Scientist: The target is transcription elongation factor GreA from Candidatus Uhrbacteria, possibly just one domain: MARLTSELERLEKIERAAAAAEVRRAGEMGDFSENAGYQAAKAHLRRVNARILSLQERLKTAIPIPSGASDGTVHIGSVVEVEIAGRVTTYEILGSQESDPSRGRISYLSPLGAALMGRATGEEIIAPSGAARIVSVR

The starting nanobody, numbered sequentially along its chain, is: QVQLQESGGGLVQAGGSLRLSCAASGTLSNYEWAGWYRQAPGKEREFVATIIGRSSTNYADSVKGRFTISRDNAKNTVYLQMNSLKPEDTAVYYCAVARDFLSDDIYWGQGTQVTVSS

Computed backbone of the complex, before any changes:
């Protein structure tokens, strides 16, 4: 509890602030949509925000979630890279019922979360609407 | 909105079998993802099994080899065959469907009680 609270405070006060400043600085340098530095800064801010939400959810449930999967399979708390239609998206598997896939957070109870559970790198989920391949599990 | 009605729950002895059915009010083939979940008193809802399309299945480790999810689109029904039941399988079982596996819009049934006595 105390360690999660301290890590959350550090992320909110230090890392998010720094990541947000990076986005502002990179945005001042030109065309936002085609600026590689700006896109990288936005991706970094999204990752920091996802980590903050994950810690907040863990504190609400009071359930310790191990970081990463020791056996290389998807569990609650895993960070999974998934390739869909040639695009790789990073998801964090939350131990709550809420999902926000546009922000890289999916519930273990969501359709995608449930389909990923227990799977390993290289496995594919094949569906009429398309396929999702697991690129990495952390 | 699709409505789901579970049936087939009840009391069963350990080692026994039950088959749960989930009848959909609309055209089930419009929902590529279907799943079964369960919740015991005082516990968080737990993933049990999913099926995507006709054959892409996934199971919780606790039920692998004992439970089988299937669907019959002609009958608008999702099934959960539960074999080798244990007291730990006692819970309310919920059916769920979604349009696809990337959807956040999940439609839930009302649940059916399964009780496994030792």
């Amino acid at each position: 509890m105390a360690r999660l609270t301290s890590e959350l405070e550090r992320l909110e006060k230090i890392e998010r602030a720094a990541a947000a400043a990076e986005v502002r600085r990179a945005g001042e340098m030109g065309d936002f949509s085609e600026n590689a530095g700006y896109q990288a800064a936005k991706a970094h801010l999204r990752r920091v925000n996802a980590r903050i939400l994950s810690l907040q959810e863990r504190l609400k449930t009071a359930i310790p979630i191990p970081s990463g999967a020791s056996d290389g399979t998807v569990h609650i708390g895993s960070v999974v890279e998934v390739e869909i239609a040639g695009r790789v998206t990073t998801y964090e598997i939350l131990g709550s019922q809420e999902s926000d896939p546009s922000r890289g957070r999916i519930s273990y109870l969501s359709p995608l979360g449930a389909a990923l559970m227990g799977r390993a790198t290289g496995e594919e989920i094949i569906a009429p609407s398309g396929a999702a391949r697991i690129v990495s599990v952390r | 909105q699709v409505q789901l009605q579970e049936s087939g729950g009840g009391l069963v002895q350990a080692g026994g079998s039950l088959r749960l059915s989930c009848a959909a009010s609309g055209t089930l083939s419009n929902y590529e993802w279907a799943g079964w979940y369960r919740q015991a008193p005082g516990k968080e809802r737990e993933f049990v099994a999913t099926i995507i399309g006709r054959s892409s299945t996934n199971y919780a480790d606790s039920v692998k080899g004992r439970f089988t999810i299937s669907r019959d689109n002609a009958k608008n029904t999702v099934y959960l065959q539960m074999n080798s039941l244990k007291p730990e399988d006692t819970a309310v079982y919920y059916c769920a469907v979604a349009r696809d596996f990337l959807s956040d819009d999940i439609y839930w049934g009302q649940g059916t009680q399964v009780t496994v006595s030792s």

Colleague: All structures and binding effects here are predictions from modelled interfaces, not measurements.

Scientist: What does W33P in CDR1 do?

Colleague: It brings a large predicted loss. The tryptophan rests against target P111 and hydrogen-bonds to its backbone. Proline offers neither a broad ring nor a donor, and the variant has no reliable binding pose.

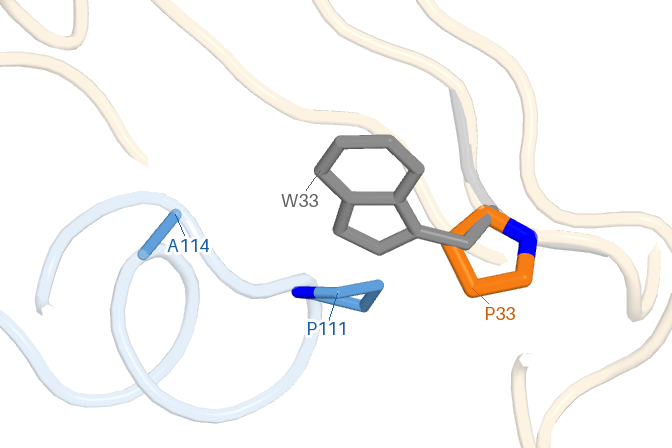
W33P overlaid on the earlier pose near target P111 and A114, with the old side chain gray, the new orange and target residues blue. The close-ups each come from a single predicted structure, whose polar contacts are dashed; the description keeps to bonds found in a majority of the models.

Scientist: How about N58T/F101W/S103T, spanning CDR2 and CDR3?

Colleague: The modelled interaction gets weaker. N58 hydrogen-bonds to the target backbone at A114, A115 and M117; threonine keeps only the A115 bond and adds one to R119. W101 additionally touches target A115, while position 103 stays peripheral. Binder W33 also loses its hydrogen bond, and no single mutation can be blamed.

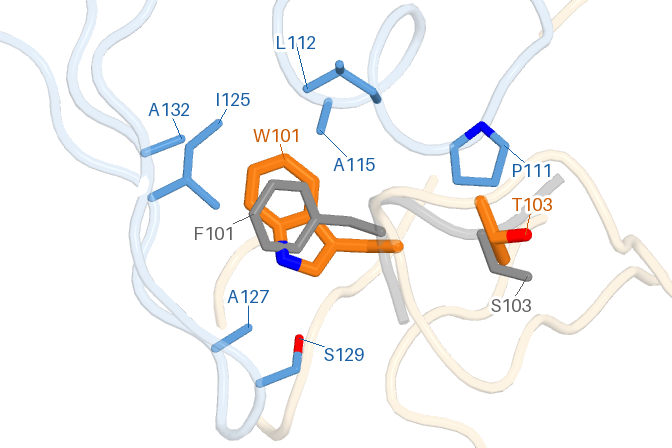
F101W/S103T near target P111, L112 and A115, with the old binder overlaid on the new pose.

Scientist: And L102I in CDR3?

Colleague: Predicted binding is reduced. Leucine nestles against target I84 and L112, whereas isoleucine leaves I84 and only grazes L112. Branching nearer the backbone may fit this hydrophobic patch less well. The pose shifts, and binder E32 and W33 lose hydrogen bonds.

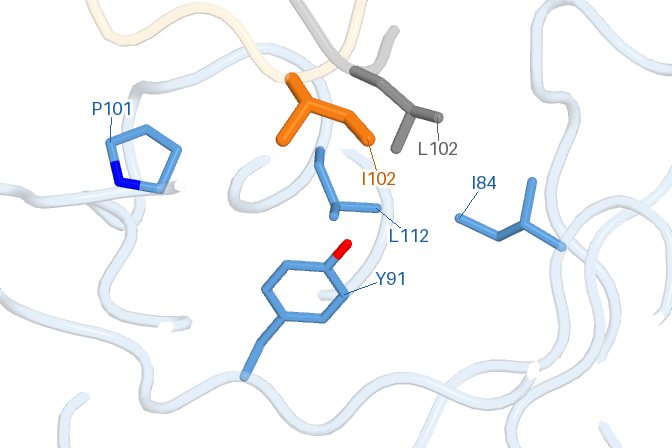
L102I beside target I84, Y91, P101 and L112.

Scientist: What happens with S56K in CDR2?

Colleague: That is expected to enhance affinity, and it becomes the reference. Serine scarcely reaches the target, but lysine lies along target I126 and P128 and hydrogen-bonds to the P128 backbone, probably thanks to its length. The pose shifts: binder E32 and W33 lose hydrogen bonds, while framework Y37, E44 and R45 gain contacts.

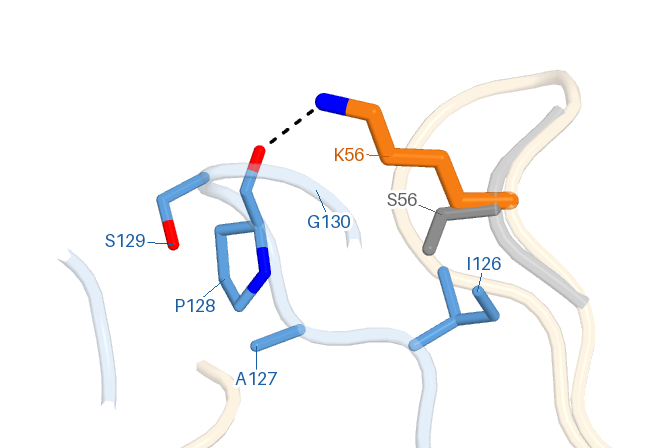
S56K near target I126 and P128, with the old binder overlaid on the new pose.

Scientist: Suppose we add I52L/N58L in CDR2 and A98I in CDR3?

Colleague: Predicted binding falls sharply, with no dependable pose. In the reference, I52 contacts target A127 and P128, N58 now bonds to the target's I126 backbone, and A98 skims target P111. Leucine's side chain cannot make that bond, though any of the mutations could contribute.

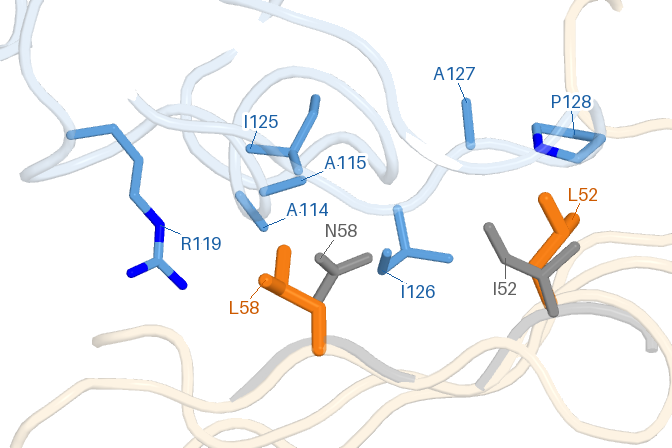
I52L/N58L overlaid on the earlier pose near target I126, A127 and P128.

Scientist: What about K56T?

Colleague: It gives a predicted loss. Threonine still meets target I126 but loses both packing and hydrogen bonding with P128, supporting the idea that reach matters here. Binder N58 also lets go of target I126.

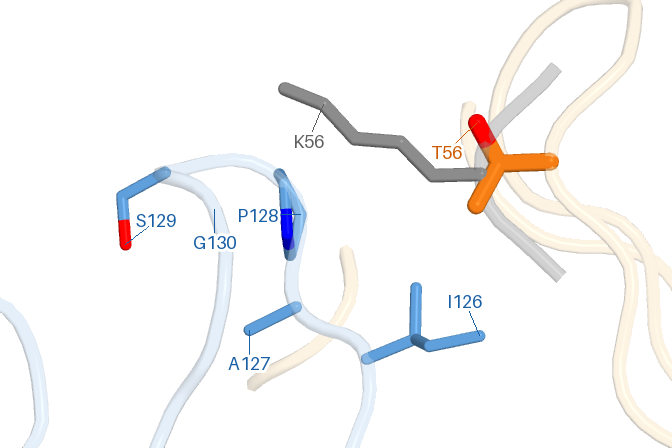
K56T beside target I126, A127 and P128.

Scientist: How does I52V/T57I/N58S, all in CDR2, fare?

Colleague: Affinity is expected to drop. Valine keeps target P128 but loses A127, and serine gives up the bond to target I126. Position 57 remains marginal. The shorter side chains at 52 and 58 plausibly loosen the fit, despite new hydrogen bonds from binder R45 and K56.

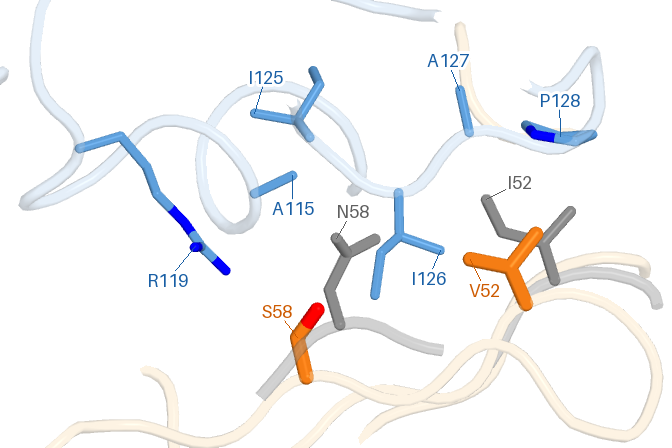
I52V/N58S beside target I126, A127 and P128.

Scientist: And E32F/I52W/D100L, one mutation in each CDR?

Colleague: The modelled interaction gets much weaker, and no convincing pose emerges. Beforehand, E32 and I52 both lean on target P128, while D100 hardly meets P111. Tryptophan may be too bulky at 52, but its effect isn't isolated.

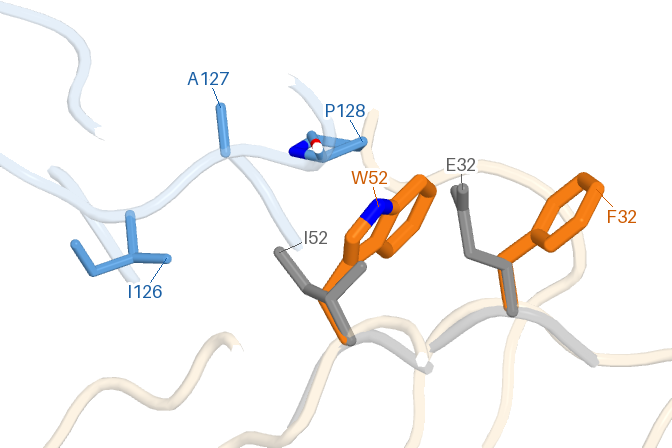
E32F/I52W overlaid on the earlier pose near target I126, A127 and P128.

Scientist: What does F101L do alone in CDR3?

Colleague: It causes a large predicted loss. Leucine retains contact with target P111, L112, A127 and P128, including the backbone bond to L112, but misses A115. Binder E44 and N58 lose hydrogen bonds and K56 loses some packing, although other bonds form. The aromatic ring may fill this hydrophobic site better, but the local change hardly explains so steep a drop.

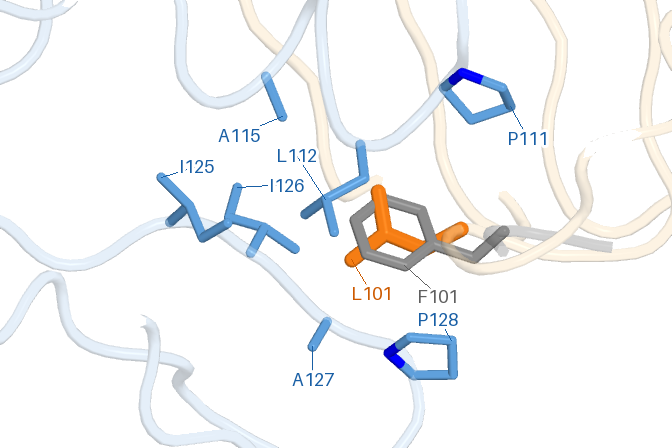
F101L among target P111, L112, A115, A127 and P128.

Scientist: How about A98G/S103N, also in CDR3?

Colleague: Predicted binding is improved, making this the reference. Glycine gives up a faint contact with target P111, and asparagine only brushes the surface. Elsewhere, binder N58 gains packing with target A115, and binder D104 with target S110, while some contacts disappear, including F101's backbone bond. The loop may settle differently, but the contacts offer no clear explanation.

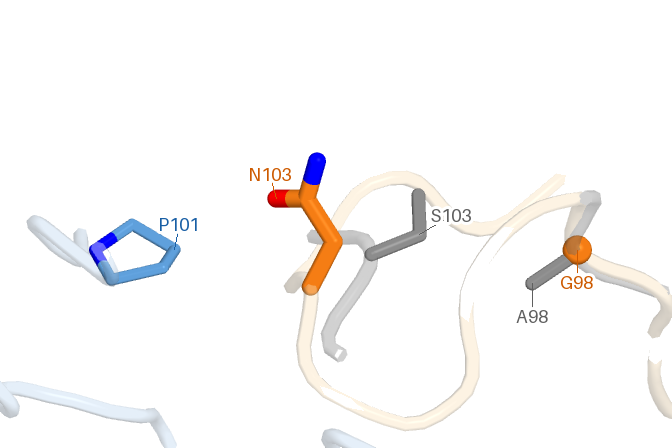
A98G/S103N near target P101, with the old binder overlaid on the new pose.

Scientist: What follows from Y31F in CDR1 with G98A/D104Q in CDR3?

Colleague: That is expected to reduce affinity greatly. Position 31 makes no lasting contact either way, and alanine again skims target P111. D104 hydrogen-bonds to target S99 and S107; glutamine instead bonds to S110 and the S107 backbone, and lies against target P101 and I106. These exchanges don't reveal the cause.

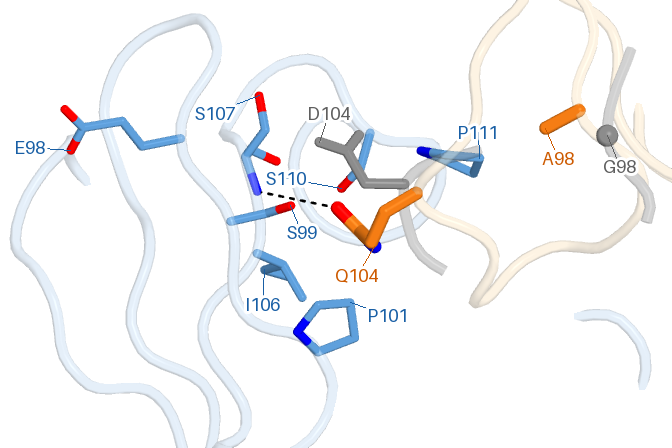
G98A/D104Q near target S99, P101, I106, S107, S110 and P111.

Scientist: And L102F/N103S/D104Q in CDR3?

Colleague: The modelled interaction gets stronger, and this variant is now the reference. Where L102 touches only target L112, phenylalanine also reaches I84 and P128, plausibly covering more hydrophobic surface. Position 103 returns to serine and stays peripheral. Q104 leaves target S99, contacts target I106 and bonds to the S107 backbone. D104Q thus appears in both a predicted gain and a loss, so its own contribution is uncertain.

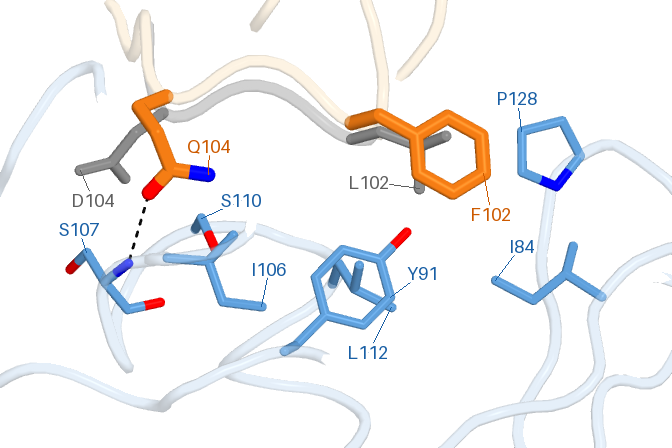
L102F/D104Q near target I84, I106, S107, L112 and P128.

Scientist: What about I52R/T57I/N58V in CDR2?

Colleague: The predicted loss is large, and the binder cannot be placed reliably. Arginine would put a charge where I52 meets the target's nonpolar A127 and P128, and valine cannot reproduce N58's bond to target I126. Either could matter, while T57 has little contact to lose.

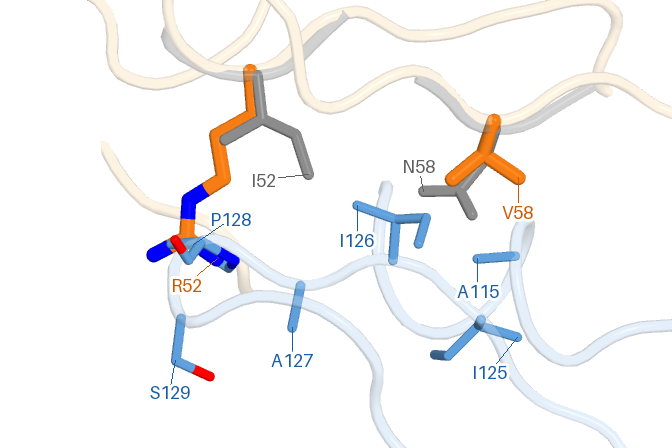
I52R/N58V overlaid on the earlier pose near target A115, I126, A127 and P128.

Scientist: How does Y31F/Y59R, in CDR1 and CDR2, compare?

Colleague: Predicted binding is essentially unchanged, so the reference stays. Position 31 still has no steady contact. Y59 grazes target R119, while R59 hydrogen-bonds to it through its own backbone, with no evident benefit.

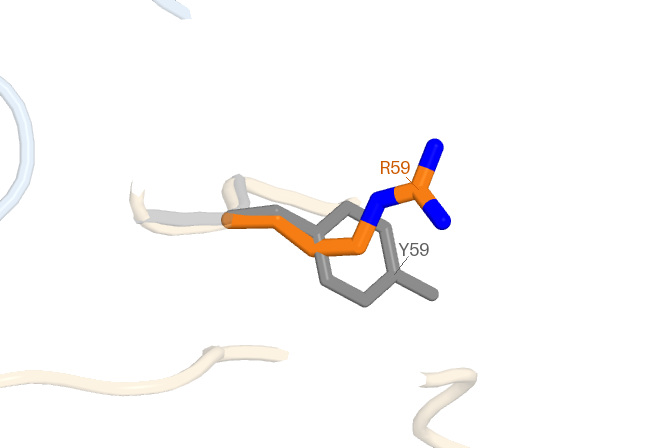
Y59R, with no target residue near enough to draw.

Scientist: And Y59R with Y107W in CDR3?

Colleague: The modelled interaction is about as strong as before, and neither mutation is kept. The same backbone bond to target R119 appears, and neither aromatic residue at binder position 107 steadily engages the target.

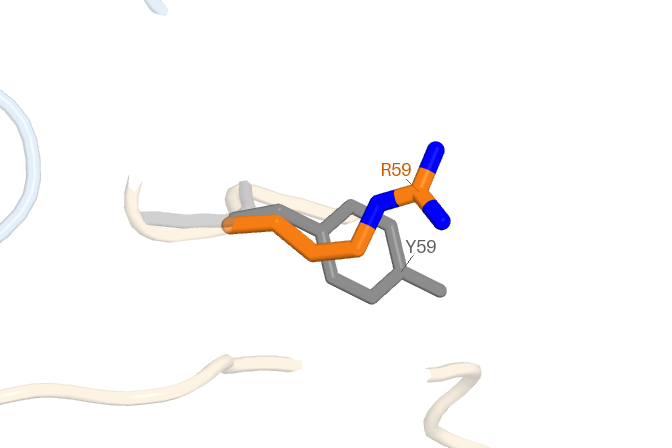
Y59R in this variant, with no target residue within drawing range.

Scientist: Which design comes out best overall?

Colleague: The one carrying S56K/A98G/L102F/D104Q, with a confidently modelled interface and a large predicted gain over the start: QVQLQESGGGLVQAGGSLRLSCAASGTLSNYEWAGWYRQAPGKEREFVATIIGRSKTNYADSVKGRFTISRDNAKNTVYLQMNSLKPEDTAVYYCAVGRDFFSQDIYWGQGTQVTVSS

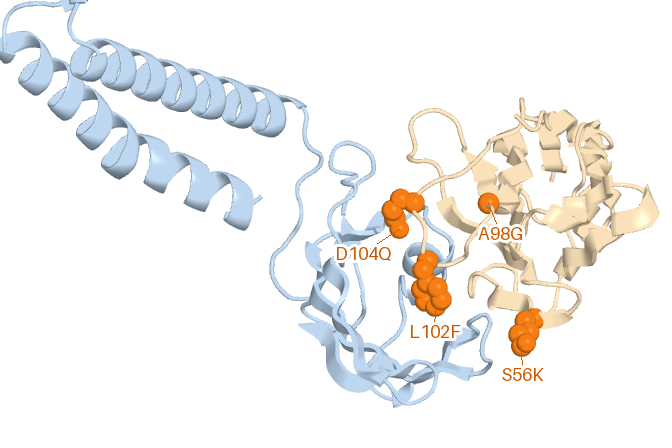
The final complex, with the target pale blue, the binder pale orange and side chains differing from the start as orange spheres.

Scientist: So what does this target want from a binder?

Colleague: The predictions favor hydrophobic coverage around target P111, L112, A127 and P128, bordered by hydrogen bonds to the target backbone. On the binder, that means tryptophan at 33, isoleucine at 52, phenylalanine at 101, a long donor such as lysine at 56, and asparagine at 58. G98, F102 and Q104 belong to the favored design, though their evidence, like that for 52 and 58, comes from combined mutations. The framework contributes too: Y37, R45 and F47 cover target Y108, L109 and A114, and D61 forms a salt bridge with target R119.

The predictions argue against proline at 33, short side chains at 56, leucine at 101, isoleucine at 102, and replacing I52 and N58 together. Being hydrophobic appears insufficient here, since a side chain also needs suitable shape and reach.